User: The target is the insertion element IS150 protein InsJ-like helix-turn-helix domain-containing protein from Actinomycetes, possibly just one domain of it.

Target sequence: MVKPTKSRYSFEFKRDAVRRVIDQGATAQQVAHEYGLSSDKLVQSWVRAYRRDGDDGLRPKPKGRPPAVSGAPAAGAMSDLLRLE

Starting minibinder: SFDLRRAIRRAERRIRRAGARNPNYSADQIETQAFILLVRVRRAERRGASDAELARIIRRLLRDTLRRLRSPDRAAA

Computed backbone of the complex, before any changes:
Amino acid sequence: MVKPTKSRYSFEFKRDAVRRVIDQGATAQQVAHEYGLSSDKLVQSWVRAYRRDGDDGLRPKPKGRPPAVSGAPAAGAMSDLLRLE
Amino acid sequence: SFDLRRAIRRAERRIRRAGARNPNYSADQIETQAFILLVRVRRAERRGASDAELARIIRRLLRDTLRRLRSPDRAAA
């Protein structure tokens, strides 16, 4: 079999999968089955990225991307933004 | 008086506690359930829900979530 290629999943595809889980109550396994994915771990990773960074966590990142603007010790910044302070 | 942040934190703790007792749920899946409650409550707050409405929403969401975590019934038909 061919070696795995770079990700083929668009932002919109991942967003729709995450919405199935977050908004519509599907499990990651159900979504993987419905979308023909080889593993529910992909869906779980997309949901985790969404919990961390929102929609931005589902977007492709430019190569060599510099750190986020303004933020000294940033890690899990999106998790902090989703908490009630 | 109603303290929304405290109510949410309490609900999240109950979700994590109940989820930890169910071997069919990974830690990641449990955090997703807590996150779903948070998102829905925050959306209701943004729409202008009153404190009484938010309290009712949290209680309902928590009840439904705990039911799933404590009894992995077959999916709704």

Expert: The structures and binding effects here are computed rather than measured, and may be mistaken.

User: The first round mutates the binder with I8->V, F35->R and R42->Y. Briefly, what happens to binding?

Expert: It is predicted to suffer badly, with no reliable placement on the target. Binder F35, in helix 2, rests against target I22, Y50 and R51, while R42 only grazes target L82 and I8 has no lasting contact. Swapping an aromatic ring for a positive charge beside target R51 is a plausible culprit, though untested alone.

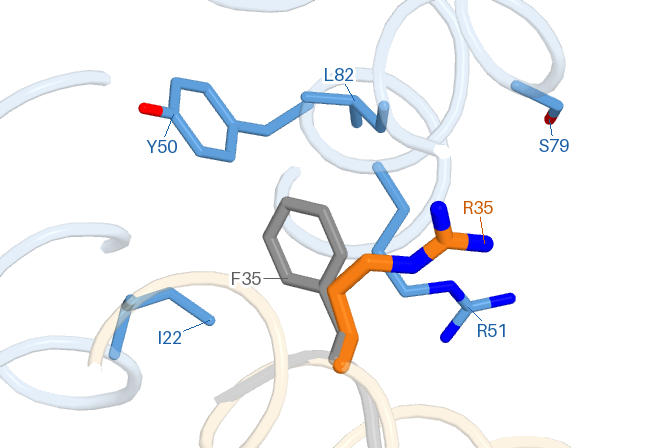
F35->R overlaid on the earlier pose near target I22, Y50 and R51, with the old side chain gray, the new one orange and target residues blue. These views use one predicted model apiece and draw its polar contacts as dashes; only those that persist from model to model count as bonds in the text.

User: After L4->M, F35->L and R40->I, does the binder attach better?

Expert: No, it is predicted to attach far less well, in no dependable orientation. Leucine keeps binder position 35 hydrophobic but lacks the ring, and isoleucine cannot make binder R40's hydrogen bond to the target D23 backbone. Either could matter. L4 has no regular contact.

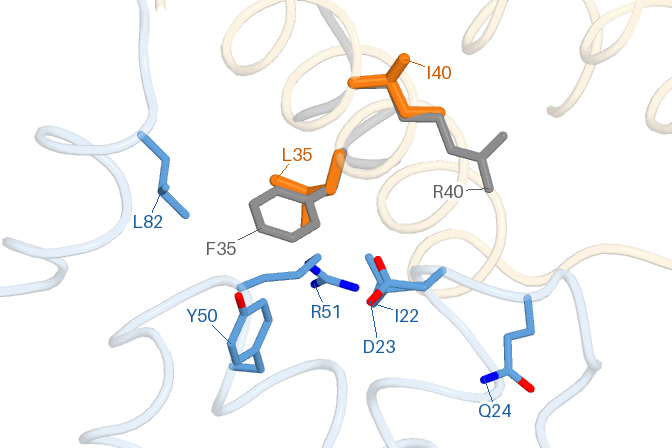
F35->L and R40->I overlaid on the earlier pose near target I22, D23, Y50 and R51.

User: Would a variant with L4->P, I36->M and R40->T lose grip?

Expert: Yes, its predicted grip loosens sharply, and its position becomes uncertain. Binder I36 leans on target I22, and threonine is probably too short to replace R40's bond to target D23. Proline may also disturb the start of helix 1.

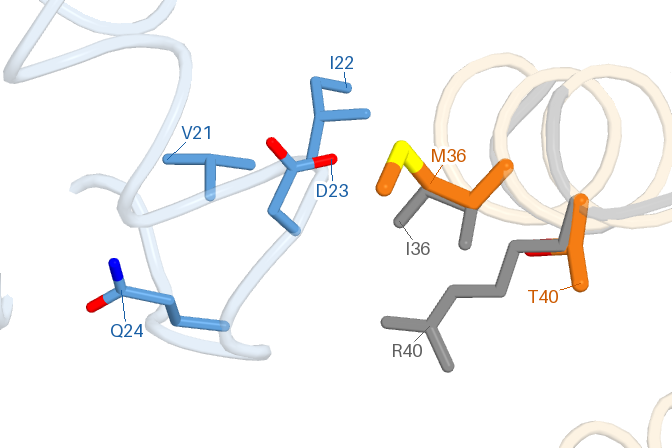
I36->M and R40->T overlaid on the earlier pose near target I22 and D23.

User: Is the F35->L, L38->A, R42->I variant a poorer binder than the running best?

Expert: Yes, far poorer by prediction, without a credible docked structure. Binder L38 and R42 contribute little contact in the starting design, so suspicion again falls on losing the F35 ring, although the mutations cannot be separated.

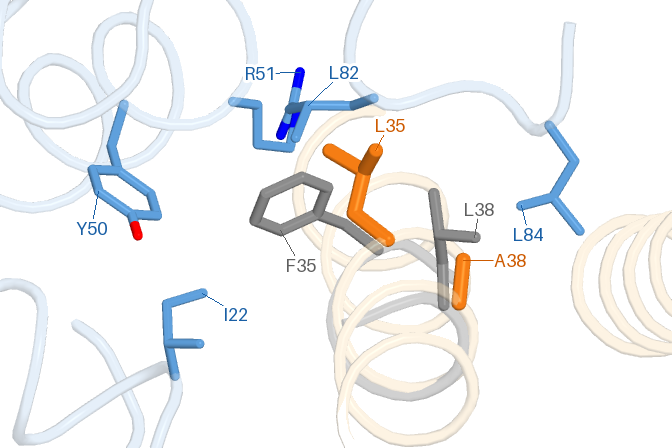
F35->L and L38->A overlaid on the earlier pose near target I22, Y50, R51 and L82.

User: For E12->V, A20->R and I57->R, which way does binding move?

Expert: Upward: predicted binding improves, and this becomes the running best. None of these positions, in binder helices 1 and 3, keeps contact with the target before or after. Elsewhere, binder L38 now meets target L81. The effect may be indirect, as the mutated residues' contacts do not explain it.

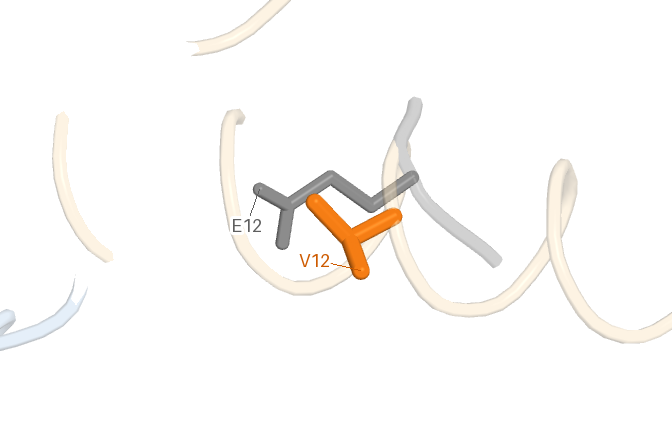
E12->V, with no target residue close enough to draw.

User: Up, down or flat after D28->E, T32->D and F35->W?

Expert: Far down in the prediction, with no trustworthy arrangement. Binder D28 forms salt bridges with target R48 and R51, T32 touches target V47 and hydrogen-bonds to R51, and F35 now also contacts target A77, M78 and L81. A longer acid, a charge beside valine and a bulkier ring could each spoil this close fit.

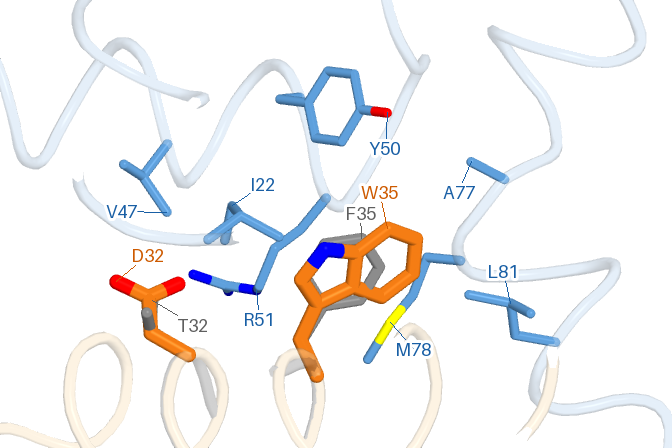
F35->W and T32->D overlaid on the earlier pose near target I22, V47, Y50 and R51.

User: Briefly, what do I8->V, Q29->D and I36->P do to binding?

Expert: They are predicted to impair it severely, leaving the docking unresolved. Binder I8 and Q29 only brush target L84 and Q44, respectively. Proline is the likeliest cause, since it replaces the I36 that touches target I22 and tends to kink helices.

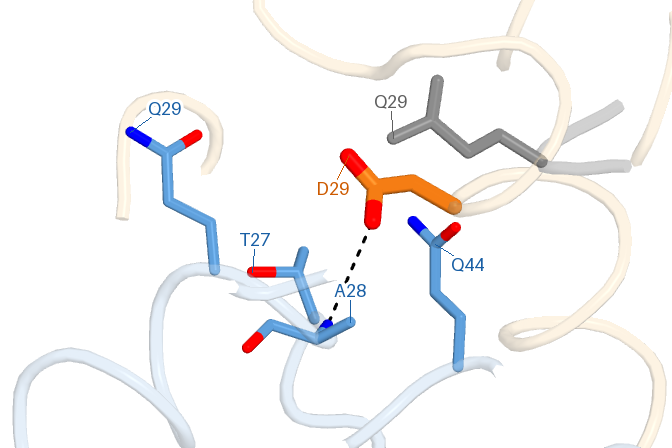
Binder Q29->D near target T27, A28, Q29 and Q44.

User: Does the binder attach better after L38->R, V39->S and R40->H?

Expert: Yes, it is predicted to attach better, and all three carry forward. Binder R40 has by now only a faint touch on the target, whereas H40 hydrogen-bonds to the target I22 backbone and lies against D23. The others give up contact: R38 keeps target L81 but loses L82, and S39 loses L81 and only skims I22. That suggests histidine helps, without isolating it.

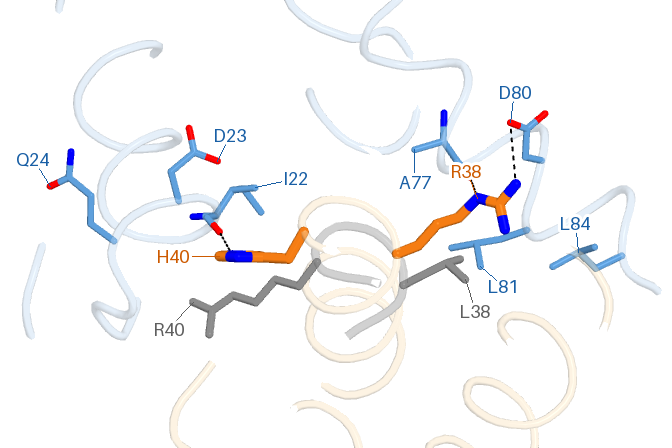
L38->R and R40->H near target I22, D23 and L81.

User: Would the H40->K variant lose grip?

Expert: Yes, its modelled grip loosens greatly. The hydrogen bond to target I22 goes, and lysine only skirts target I22, D23 and G25. The binder shifts, parting its R5 from target L84 and its R38 from target L81. This single mutation suggests that a compact, hydrogen-bonding ring suits the spot better than a flexible positive chain, despite the acidic D23 nearby.

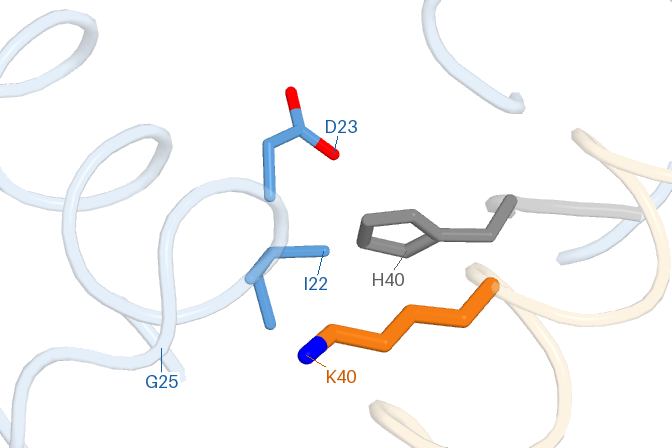
H40->K near target I22, D23 and G25.

User: Is the R9->V variant a poorer binder than the running best?

Expert: No, it is predicted to be about equivalent, and R9 stays. This binder arginine in helix 1 touches target L84 and hydrogen-bonds to its backbone, while valine makes no lasting contact. That link to the target's tail appears dispensable.

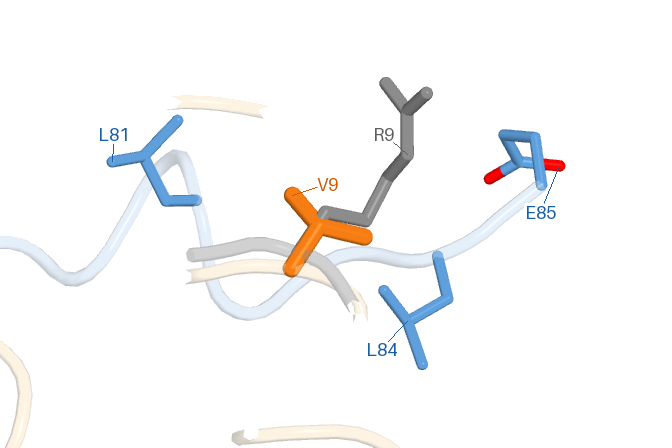
R9->V near target L81, L84 and E85.

User: Which direction does binding take with V12->A, E31->G and A34->M?

Expert: Steeply downward, by prediction, with no convincing bound structure. Binder V12 and A34 lack regular target contacts and E31 just grazes target R51, so lost contacts explain little. Glycine might weaken helix 2, or methionine might crowd its neighbors.

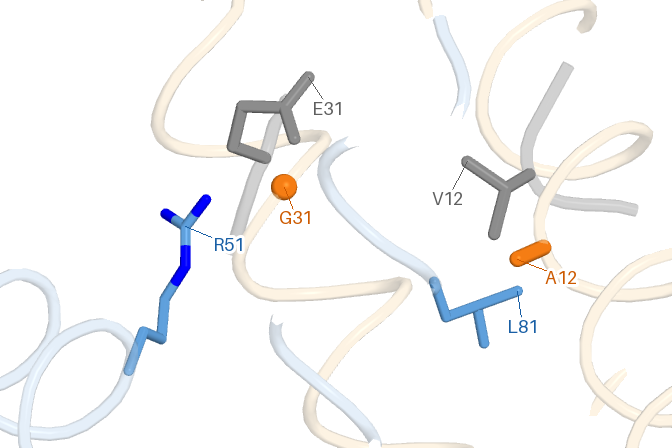
E31->G and V12->A near target R51 and L81.

User: Up, down or flat for R13->W, D28->K and T32->D?

Expert: Sharply down in the model, which cannot place the binder with confidence. Lysine puts a positive charge where binder D28 pairs with target R48 and R51, so repulsion is likely. Aspartate also replaces T32 against hydrophobic target V47. Binder R13 has no stable contact to lose.

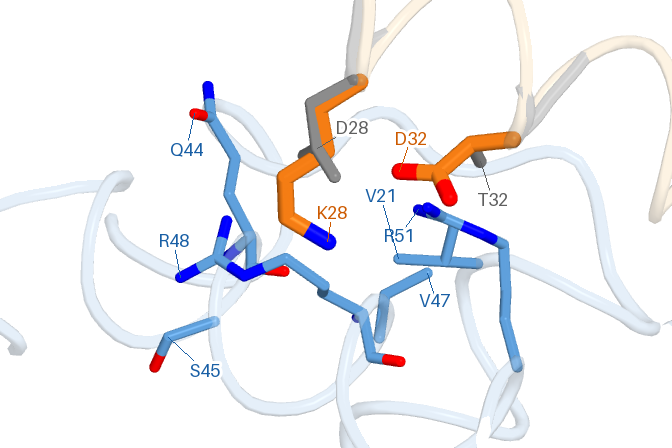
T32->D and D28->K overlaid on the earlier pose near target V47, R48 and R51.

User: Briefly, how does binding fare with D28->E, E31->S and R42->L?

Expert: It is predicted to fall heavily, with no settled docking. Binder E31 and R42 have only marginal contacts, with target R51 and D80, respectively. Glutamate keeps D28's charge, but its extra length may misalign the salt bridges. Both variants carrying it fare badly, though each has other mutations.

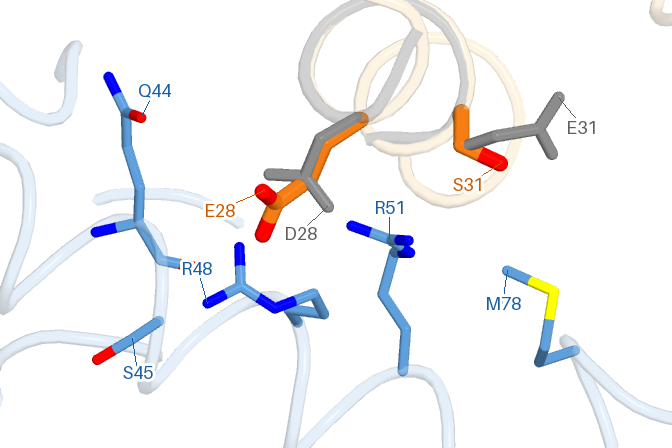
D28->E and E31->S overlaid on the earlier pose near target R48 and R51.

User: After R9->V, R16->F and R38->E, does it attach better?

Expert: No, predicted attachment is far weaker and the orientation unclear. R9->V alone is tolerated, which points toward the other two or the combination. Phenylalanine cannot keep binder R16's salt bridge with target E85, and glutamate replaces the R38 touching target L81 with a negative charge near target D80.

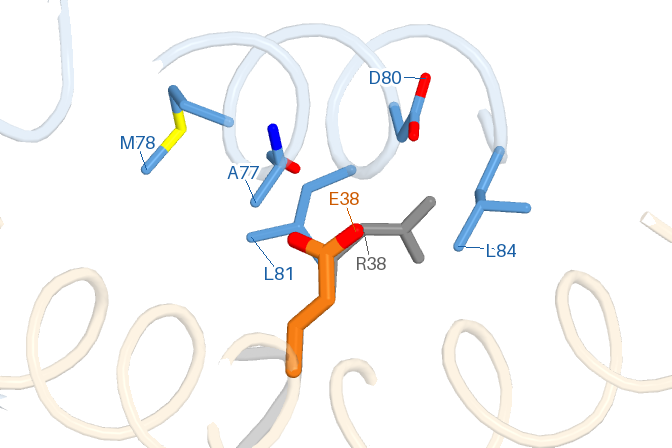
R38->E overlaid on the earlier pose near target D80, L81 and L84.

User: With D28->N, T32->V and A77->N, would the binder lose grip?

Expert: Yes, its predicted grip loosens drastically, and no reliable complex emerges. Asparagine removes the charge that pairs binder D28 with target R48 and R51, a likely cost. Valine could still suit target V47 but lacks T32's hydroxyl. The binder's terminal A77 only brushes target A28.

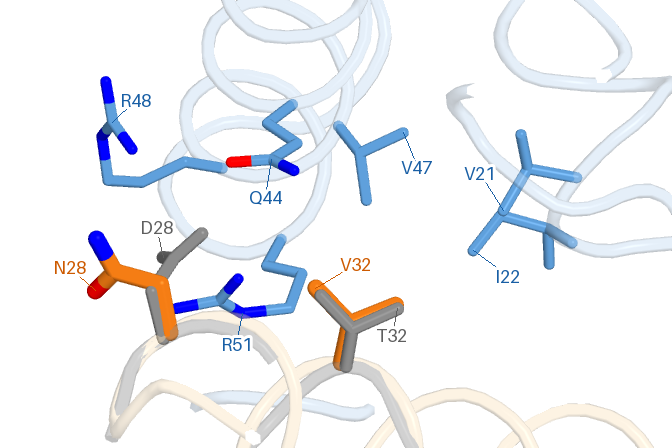
D28->N and T32->V overlaid on the earlier pose near target V47, R48 and R51.

User: Is the R38->A variant a poorer binder than the running best?

Expert: No, it is predicted to be better, and it is kept. Alanine still touches target L81, and the binder shifts: its R5 trades target L84 for R83, its V12 meets target M78, and its R42 hydrogen-bonds to the target L81 backbone. The small side chain may let the target's tail settle closer. Alanine here also appears in the much weaker fourth-round variant, but alongside F35->L and R42->I.

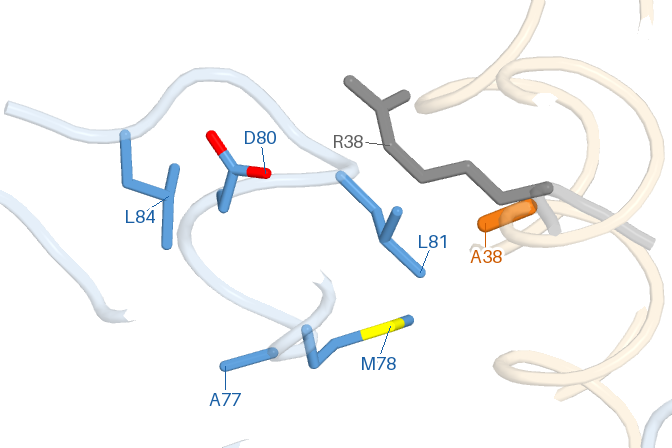
R38->A near target A77, M78, D80, L81 and L84.

User: Which design is best overall, and what does this target want?

Expert: The R38->A variant, which differs from the start by E12->V, A20->R, L38->A, V39->S, R40->H and I57->R. It is predicted to bind far better than the start, with a confidently modelled interface.

Final sequence: SFDLRRAIRRAVRRIRRAGRRNPNYSADQIETQAFILASHVRRAERRGASDAELARRIRRLLRDTLRRLRSPDRAAA

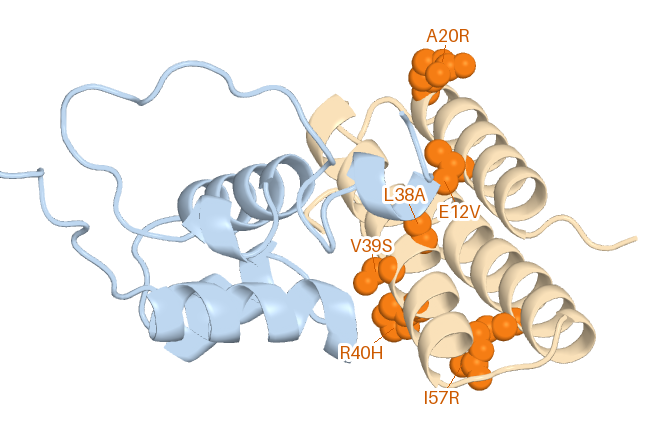
The final complex, with the target pale blue, the binder pale orange and side chains that differ from the start as orange spheres.

The predictions favor an interface carried by binder helix 2. It offers a short acid, D28, to target R48 and R51, a small hydroxyl-bearing T32 to target V47 and R51, and hydrophobic I36 to target I22. Its aromatic F35 sits among target I22, Y50, R51, A77, M78 and L81. Every variant altering these four fares much worse, though always with other mutations present.

Single mutations give firmer evidence, favoring histidine over lysine at binder position 40, beside target I22 and D23, and alanine over arginine at 38, beside target L81. Around them, binder R43 and E45 form salt bridges with target D23 and R83, respectively, while binder R5, R9, V12 and R42 contact the target's tail.

The predictions argue against lysine at 40 and, less directly, against changing the charge or length of D28, putting an acid at 32 or 38, replacing F35, or placing proline or glycine within helix 2.